Side-chain replacements in a nanobody modelled against a bacterial DUF1737 domain-containing protein

The starting design is a 126-residue nanobody that meets its target, a bacterial DUF1737 domain-containing protein, mainly through CDR3. All structures and binding changes described here are computational predictions, not observations.

Target sequence: MPKYYIKSGQIKFILDSPDETSAILAALKHYKGKGMVTGPKICVSETGFDYNDKSICDDTDKYMKKV

Starting design: QVQLVESGGGLVQAGGSLRLSCAASGNTFFTGSMGWYRQTPGSQRELVATIDVDDGDFAGNTNYVDSVKGRFTISGDNAKNTVYLQMSSLKPEDTAVYYCNLRLRGRFSGRTYDYWGQGTQVTVSS

Residues are numbered sequentially along each chain, without an antibody numbering scheme. In CDR3, Phe108 lies among the target's Ile24, Val44, Ile56, Cys57 and Tyr63, while the backbone of binder residues 107 to 109 hydrogen-bonds to target Glu20. On either side, Arg107 and Arg111 form salt bridges with the target's Asp58 and Glu46. CDR1 rests against the target's helices, and CDR2 reaches target Lys62. Each candidate is made from, and compared with, the best design so far, called the parent sequence.

(1) For the N27T+D55T variant, binding to the target probably deteriorates. In the parent, Asn27 of CDR1 hydrogen-bonds to target Ser22, and Asp55 of CDR2 pairs with target Lys62. Threonine cannot keep that salt bridge, but the candidate's pose is too uncertain to establish the cause. The parent sequence stays.

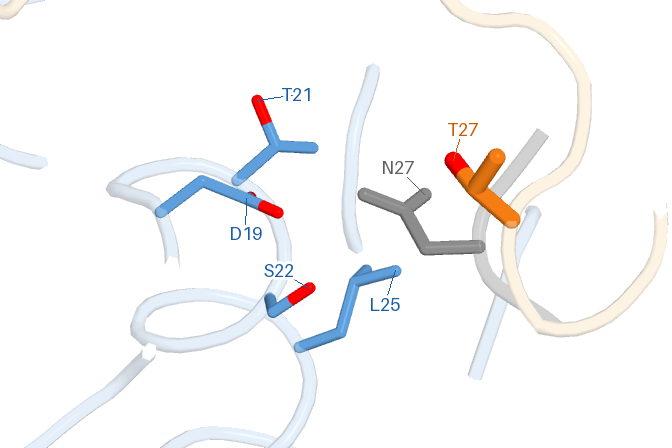
N27T, overlaid on the parent's pose, near target Thr21 and Ser22, with the old side chain gray, the new one orange and target residues blue. Only one of the repeated predictions is pictured each time, with dashes for its possible hydrogen bonds; only those that persist from model to model count as bonds in the text.

(2) According to the structural model, S33T+L104R+R107Y greatly decreases binding, leaving no reliable pose. Ser33 of CDR1 has no steady contact in the parent, whereas Leu104 of CDR3 rests on target Asp19. Tyrosine at 107 removes the charge that pairs with target Asp58, a plausible contributor. None is retained.

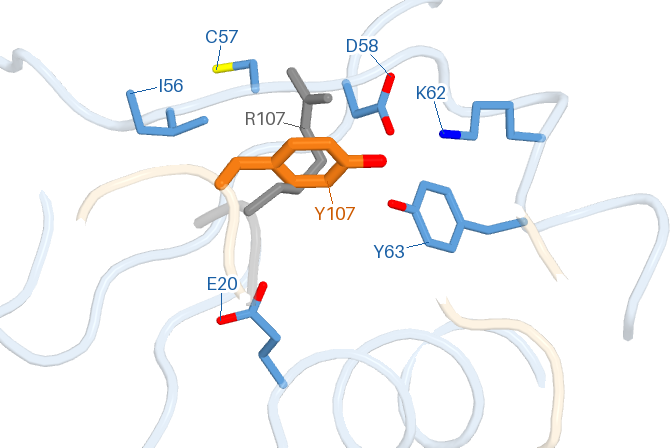
R107Y, overlaid on the parent's pose, near target Asp58 and Lys62.

(3) As I read the prediction, R107Y+Y113L+Y115N is a large loss for binding. No dependable complex emerges. Besides Arg107, the candidate gives up the CDR3 tyrosines that hydrogen-bond to the target's Tyr4 and Asp19; leucine has no hydroxyl, and asparagine has less reach. The parent is kept.

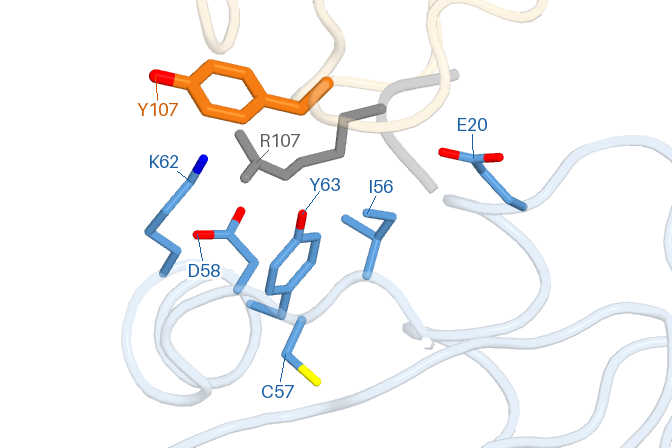
R107Y, superimposed on the parent's pose, with target Glu20 and Asp58.

(4) With F29D+L104S+Y113K, the modelled association seems to deteriorate sharply, and placement becomes uncertain. The parent's Phe29, in CDR1, lies against target Lys62, Tyr63 and Lys66. Aspartate might suit the lysines, but all three replacements remove nonpolar surface from the interface, which may explain the result. They are discarded.

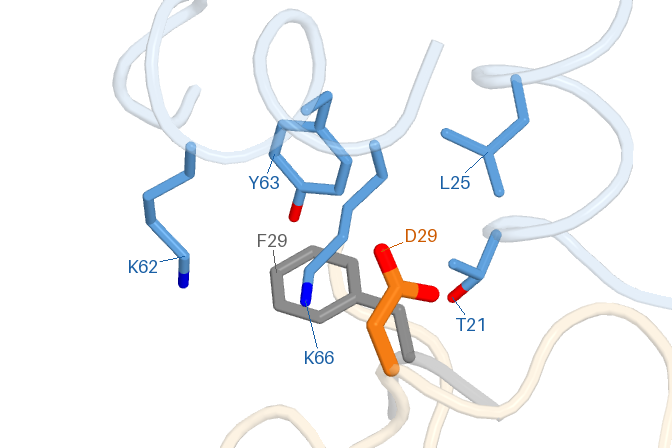
F29D, overlaid on the parent's pose, beside target Lys62, Tyr63 and Lys66.

(5) The D55I+L104F variant, modelled in complex with the target, is seemingly about the same as a binder. Ile55 trades the salt bridge to target Lys62 for contact with target Lys65, and Phe104 rests on target Asp19 as leucine did. That bridge therefore appears dispensable in this setting. The parent sequence is unchanged.

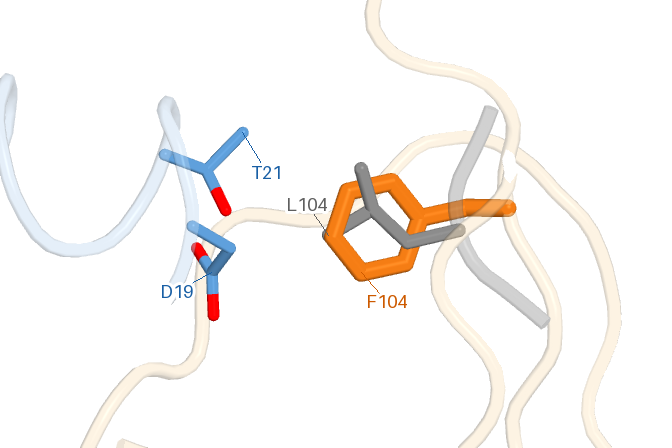
L104F beside target Asp19 and Thr21.

(6) For N27D+S109T, the computed effect on binding is strongly favorable. Asp27 keeps the hydrogen bond to target Ser22, touches target Leu25 and gains a salt bridge to target Lys29. Thr109 preserves serine's hydrogen bonds to target Glu20 and, with its extra methyl group, now fits against the target's Tyr4, Glu20 and Glu46. Either could account for the gain, and both enter the new parent sequence.

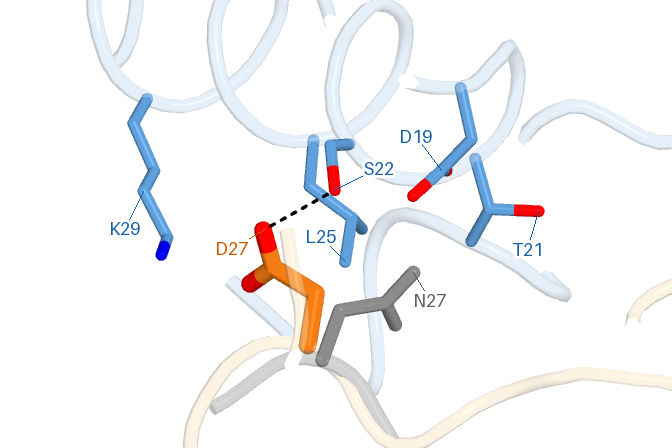
N27D with target Ser22, Leu25 and Lys29.

(7) For the R107E+T109V variant, binding probably deteriorates severely. The pose is unresolved, but the chemistry suggests reasons: glutamate puts a negative charge where arginine faced target Asp58, and valine keeps threonine's shape without a hydroxyl for target Glu20. Neither is kept.

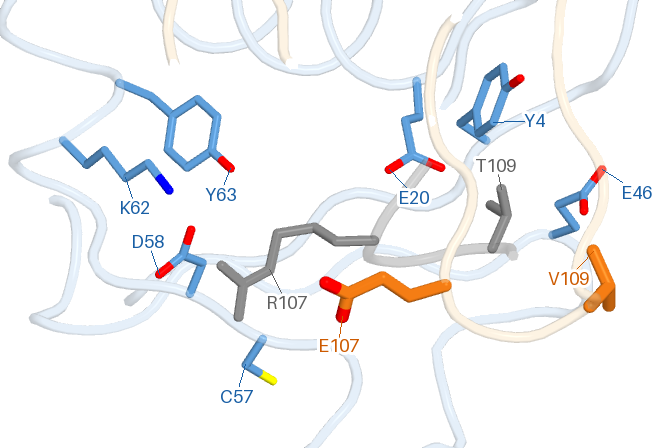
R107E+T109V, overlaid on the parent's pose, among target Glu20, Glu46 and Asp58.

(8) According to the model, D27E+D55Y+G106K decreases binding markedly and gives no trustworthy arrangement. Glutamate lengthens the side chain that meets target Ser22, and tyrosine removes the charge facing target Lys62. Gly106 of CDR3 only grazes target Glu20, so lysine might crowd the loop or alter its bend. The parent stands.

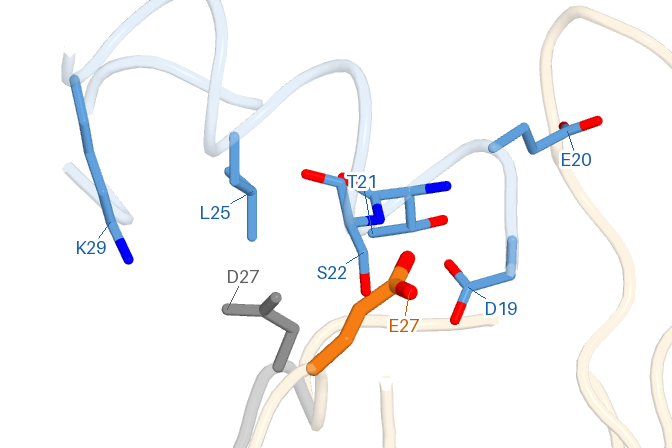
D27E, overlaid on the parent's pose, near target Ser22 and Lys29.

(9) I read D27N+M34Y as a predicted loss for binding. Asn27 still touches target Leu25 but loses the bonds to target Ser22 and Lys29. This is consistent with a preference for aspartate, although position 34 of CDR1, which makes no steady contact as either residue, could act indirectly. Asp27 and Met34 remain.

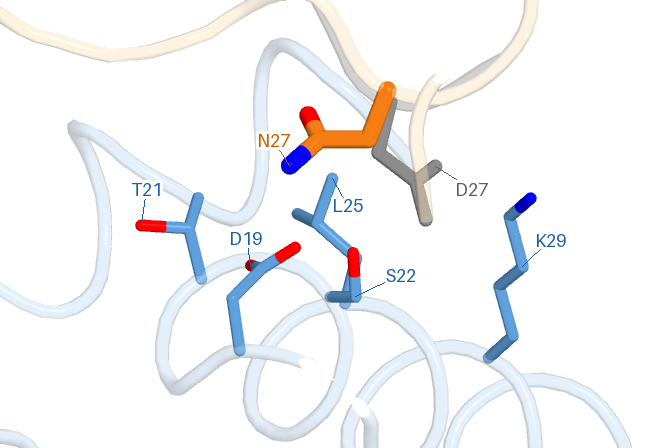
D27N near target Ser22, Leu25 and Lys29.

(10) With T109S+Y115I, the predicted association seems to weaken greatly, and no pose is secure. Serine lacks the methyl group that accompanied closer packing against target Tyr4 and Glu46, and isoleucine cannot hydrogen-bond to target Asp19. Since the starting design accommodates Ser109, suspicion falls more on Y115I. Both are dropped.

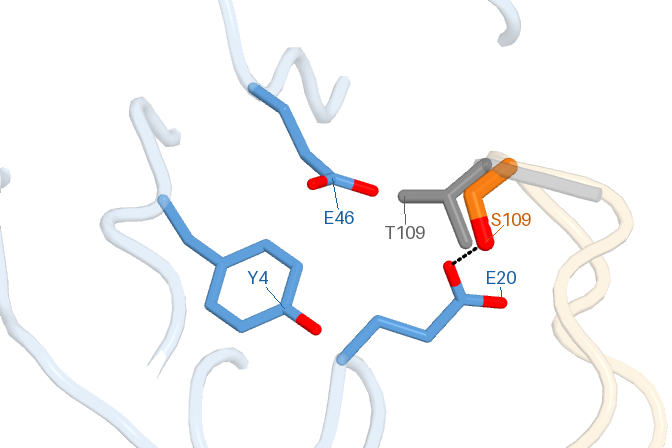
T109S with target Tyr4, Glu20 and Glu46.

(11) Modelled with the target, the F29L+D54A+L104Y variant is seemingly a stronger binder. Leu29 retains the contacts with target Lys62, Tyr63 and Lys66 and adds a backbone hydrogen bond to target Thr21. Tyr104 hydrogen-bonds to target Asp19 and Thr21, which leucine's side chain cannot do, while position 54 of CDR2 stays out of steady contact. Arg107 and Tyr113 gain bonds to the target's backbone at Cys57 and Glu20, respectively, although Asp27 loses its salt bridge. The credit cannot be divided, and all three replacements pass into the new parent sequence.

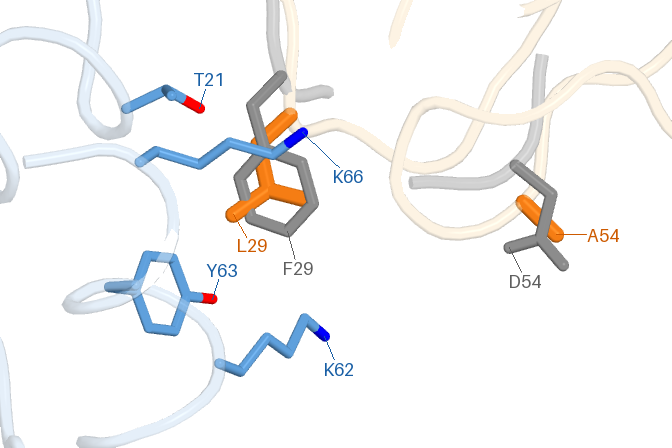
F29L+D54A, shown with target Thr21, Lys62, Tyr63 and Lys66.

(12) The predicted verdict on D27K+R107Q+Y113W is strongly unfavorable. With no reliable pose, the causes remain conjectural: lysine brings like charge near target Lys29, glutamine cannot form a salt bridge with target Asp58, and tryptophan lacks tyrosine's hydroxyl and needs more room. The parent is retained.

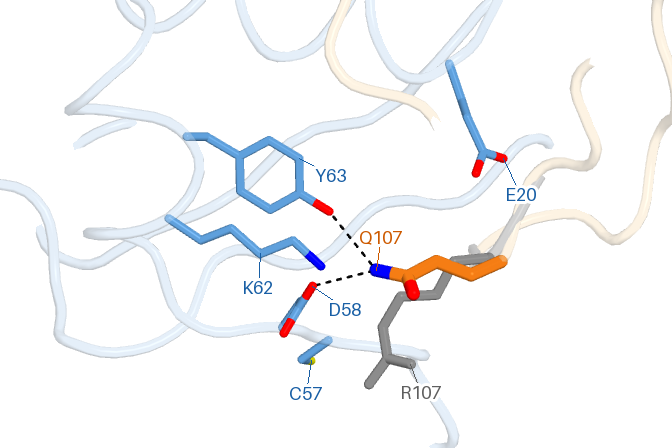
R107Q near target Cys57 and Asp58.

(13) For the G106D+R111G+Y113P variant, binding probably deteriorates substantially, and the complex is poorly defined. Aspartate introduces a negative charge near target Glu20, and glycine removes the salt bridge to target Glu46. Proline forfeits the aromatic ring at 113 and may distort CDR3. None goes forward.

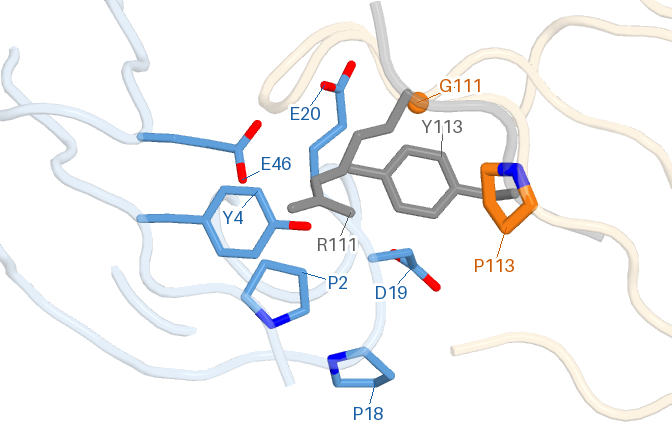
R111G+Y113P, overlaid on the parent's pose, near target Tyr4, Glu20 and Glu46.

(14) The structural model indicates that L29Y+Y113Q+Y115R greatly decreases binding, without settling on a pose. Phenylalanine fitted at 29 earlier, so a ring alone is an unlikely explanation. Losing the tyrosines that meet target Tyr4 and Asp19 may matter more, even though arginine could in principle pair with the aspartate. The parent stays.

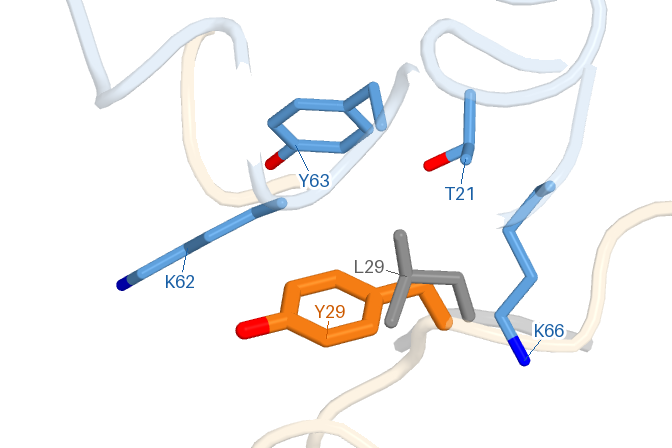
L29Y beside target Lys62, Tyr63 and Lys66.

(15) To my eye, G106Q+Y115F is a large predicted loss for binding. The binder's position is again doubtful. Phenylalanine removes only the hydroxyl available to target Asp19, but glutamine also adds a side chain where the loop may need glycine, so the two effects cannot be separated. Neither is adopted.

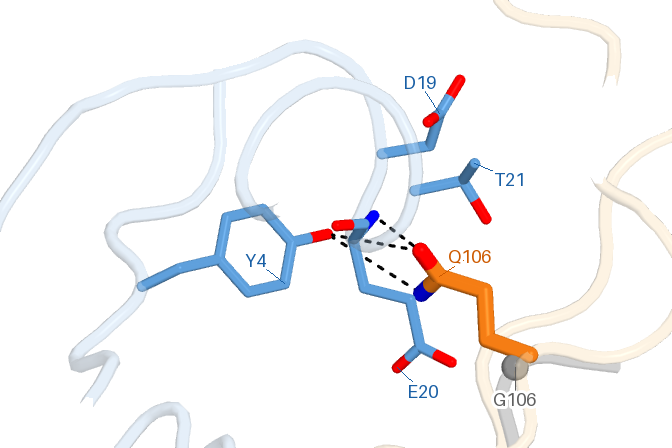
G106Q near target Asp19 and Glu20.

(16) With Y104G+R107K, the computed association seems to deteriorate considerably. Gly104 loses the hydrogen bonds to target Asp19 and Thr21. Lys107 keeps the salt bridge to target Asp58, but misses the backbone of target Cys57 and sits near the like charge of target Lys62. Tyr113 also loses its hydrogen bonds, so preserving charge at 107 does not by itself preserve the network. The parent is kept.

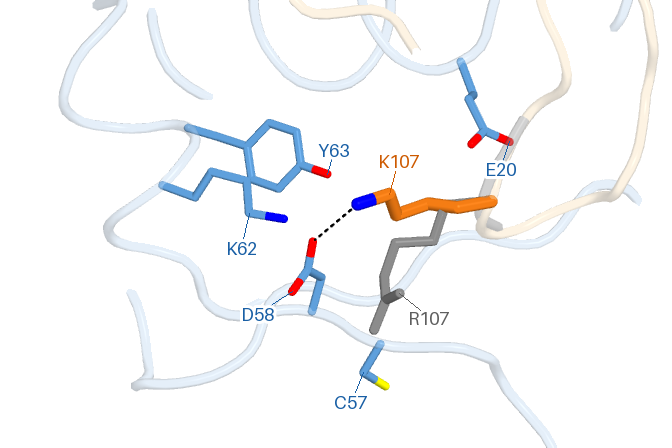
R107K with target Cys57, Asp58 and Lys62.

(17) The D27Y+R107Q+Y113R variant, as modelled, is seemingly a much weaker binder. Tyr27 makes no steady contact, Gln107 keeps only its backbone bond to target Glu20, and Arg113 merely brushes target Pro18. Tyr104 also loses its bond to target Asp19. Arginine's charge apparently does not substitute for a well-seated ring at 113. All three are rejected.

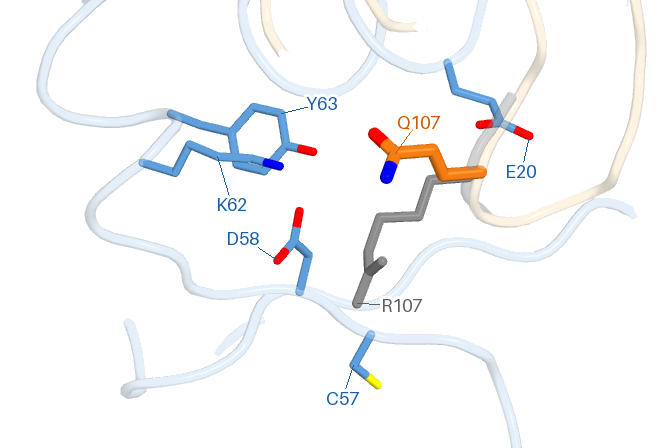
R107Q among target Glu20, Cys57 and Asp58.

(18) For F108W+T109N+Y115H, the computed effect on binding is strongly unfavorable, with no credible pose. Tryptophan may be too large for the site that Phe108 occupies between target Ile24, Val44 and Tyr63. Asparagine and histidine also change the groups that hydrogen-bond to target Glu20 and Asp19, so no single cause is established. The parent stands.

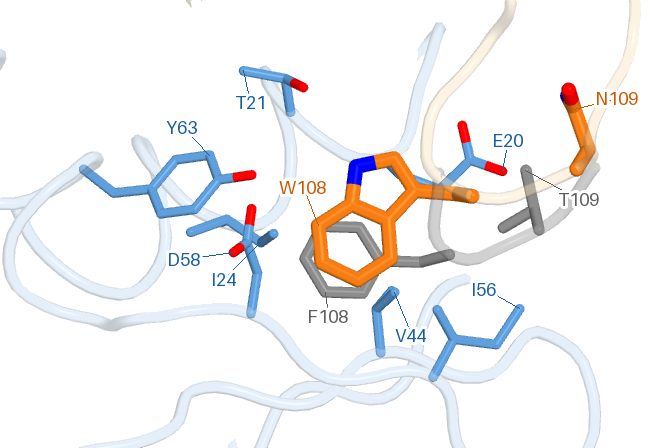
F108W+T109N among target Glu20, Ile24, Val44 and Tyr63.

The best design overall is candidate 11, which carries N27D+F29L+D54A+L104Y+S109T. Its interface is confidently modelled, and it is predicted to bind far better than the starting design.

Final design: QVQLVESGGGLVQAGGSLRLSCAASGDTLFTGSMGWYRQTPGSQRELVATIDVADGDFAGNTNYVDSVKGRFTISGDNAKNTVYLQMSSLKPEDTAVYYCNLRYRGRFTGRTYDYWGQGTQVTVSS

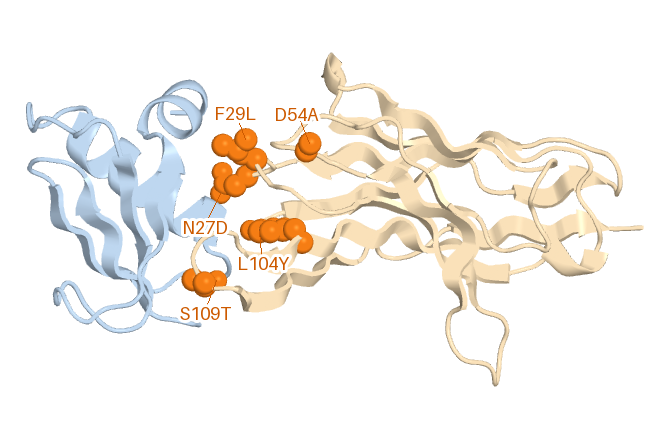
The whole final complex, with the target pale blue, the binder pale orange and the side chains that differ from the start as orange spheres.

The predictions favor a CDR3 that seats Phe108 in the target's nonpolar patch and holds target Glu20 through its backbone and a small hydroxyl-bearing residue, threonine in the best design, at 109. They favor arginines at 107 and 111 opposite target Asp58 and Glu46, and tyrosines at 104, 113 and 115 to hydrogen-bond around the target's Tyr4 and Asp19 to Thr21. In CDR1, they favor aspartate at 27 beside target Ser22 and a nonpolar side chain at 29 against target Tyr63, while position 55 appears more tolerant. Replacing Gly106, Arg107, Tyr113 or Tyr115 is best avoided, since every candidate that does so is predicted to bind much more weakly. Because replacements always come in groups, these preferences remain inferences about individual positions.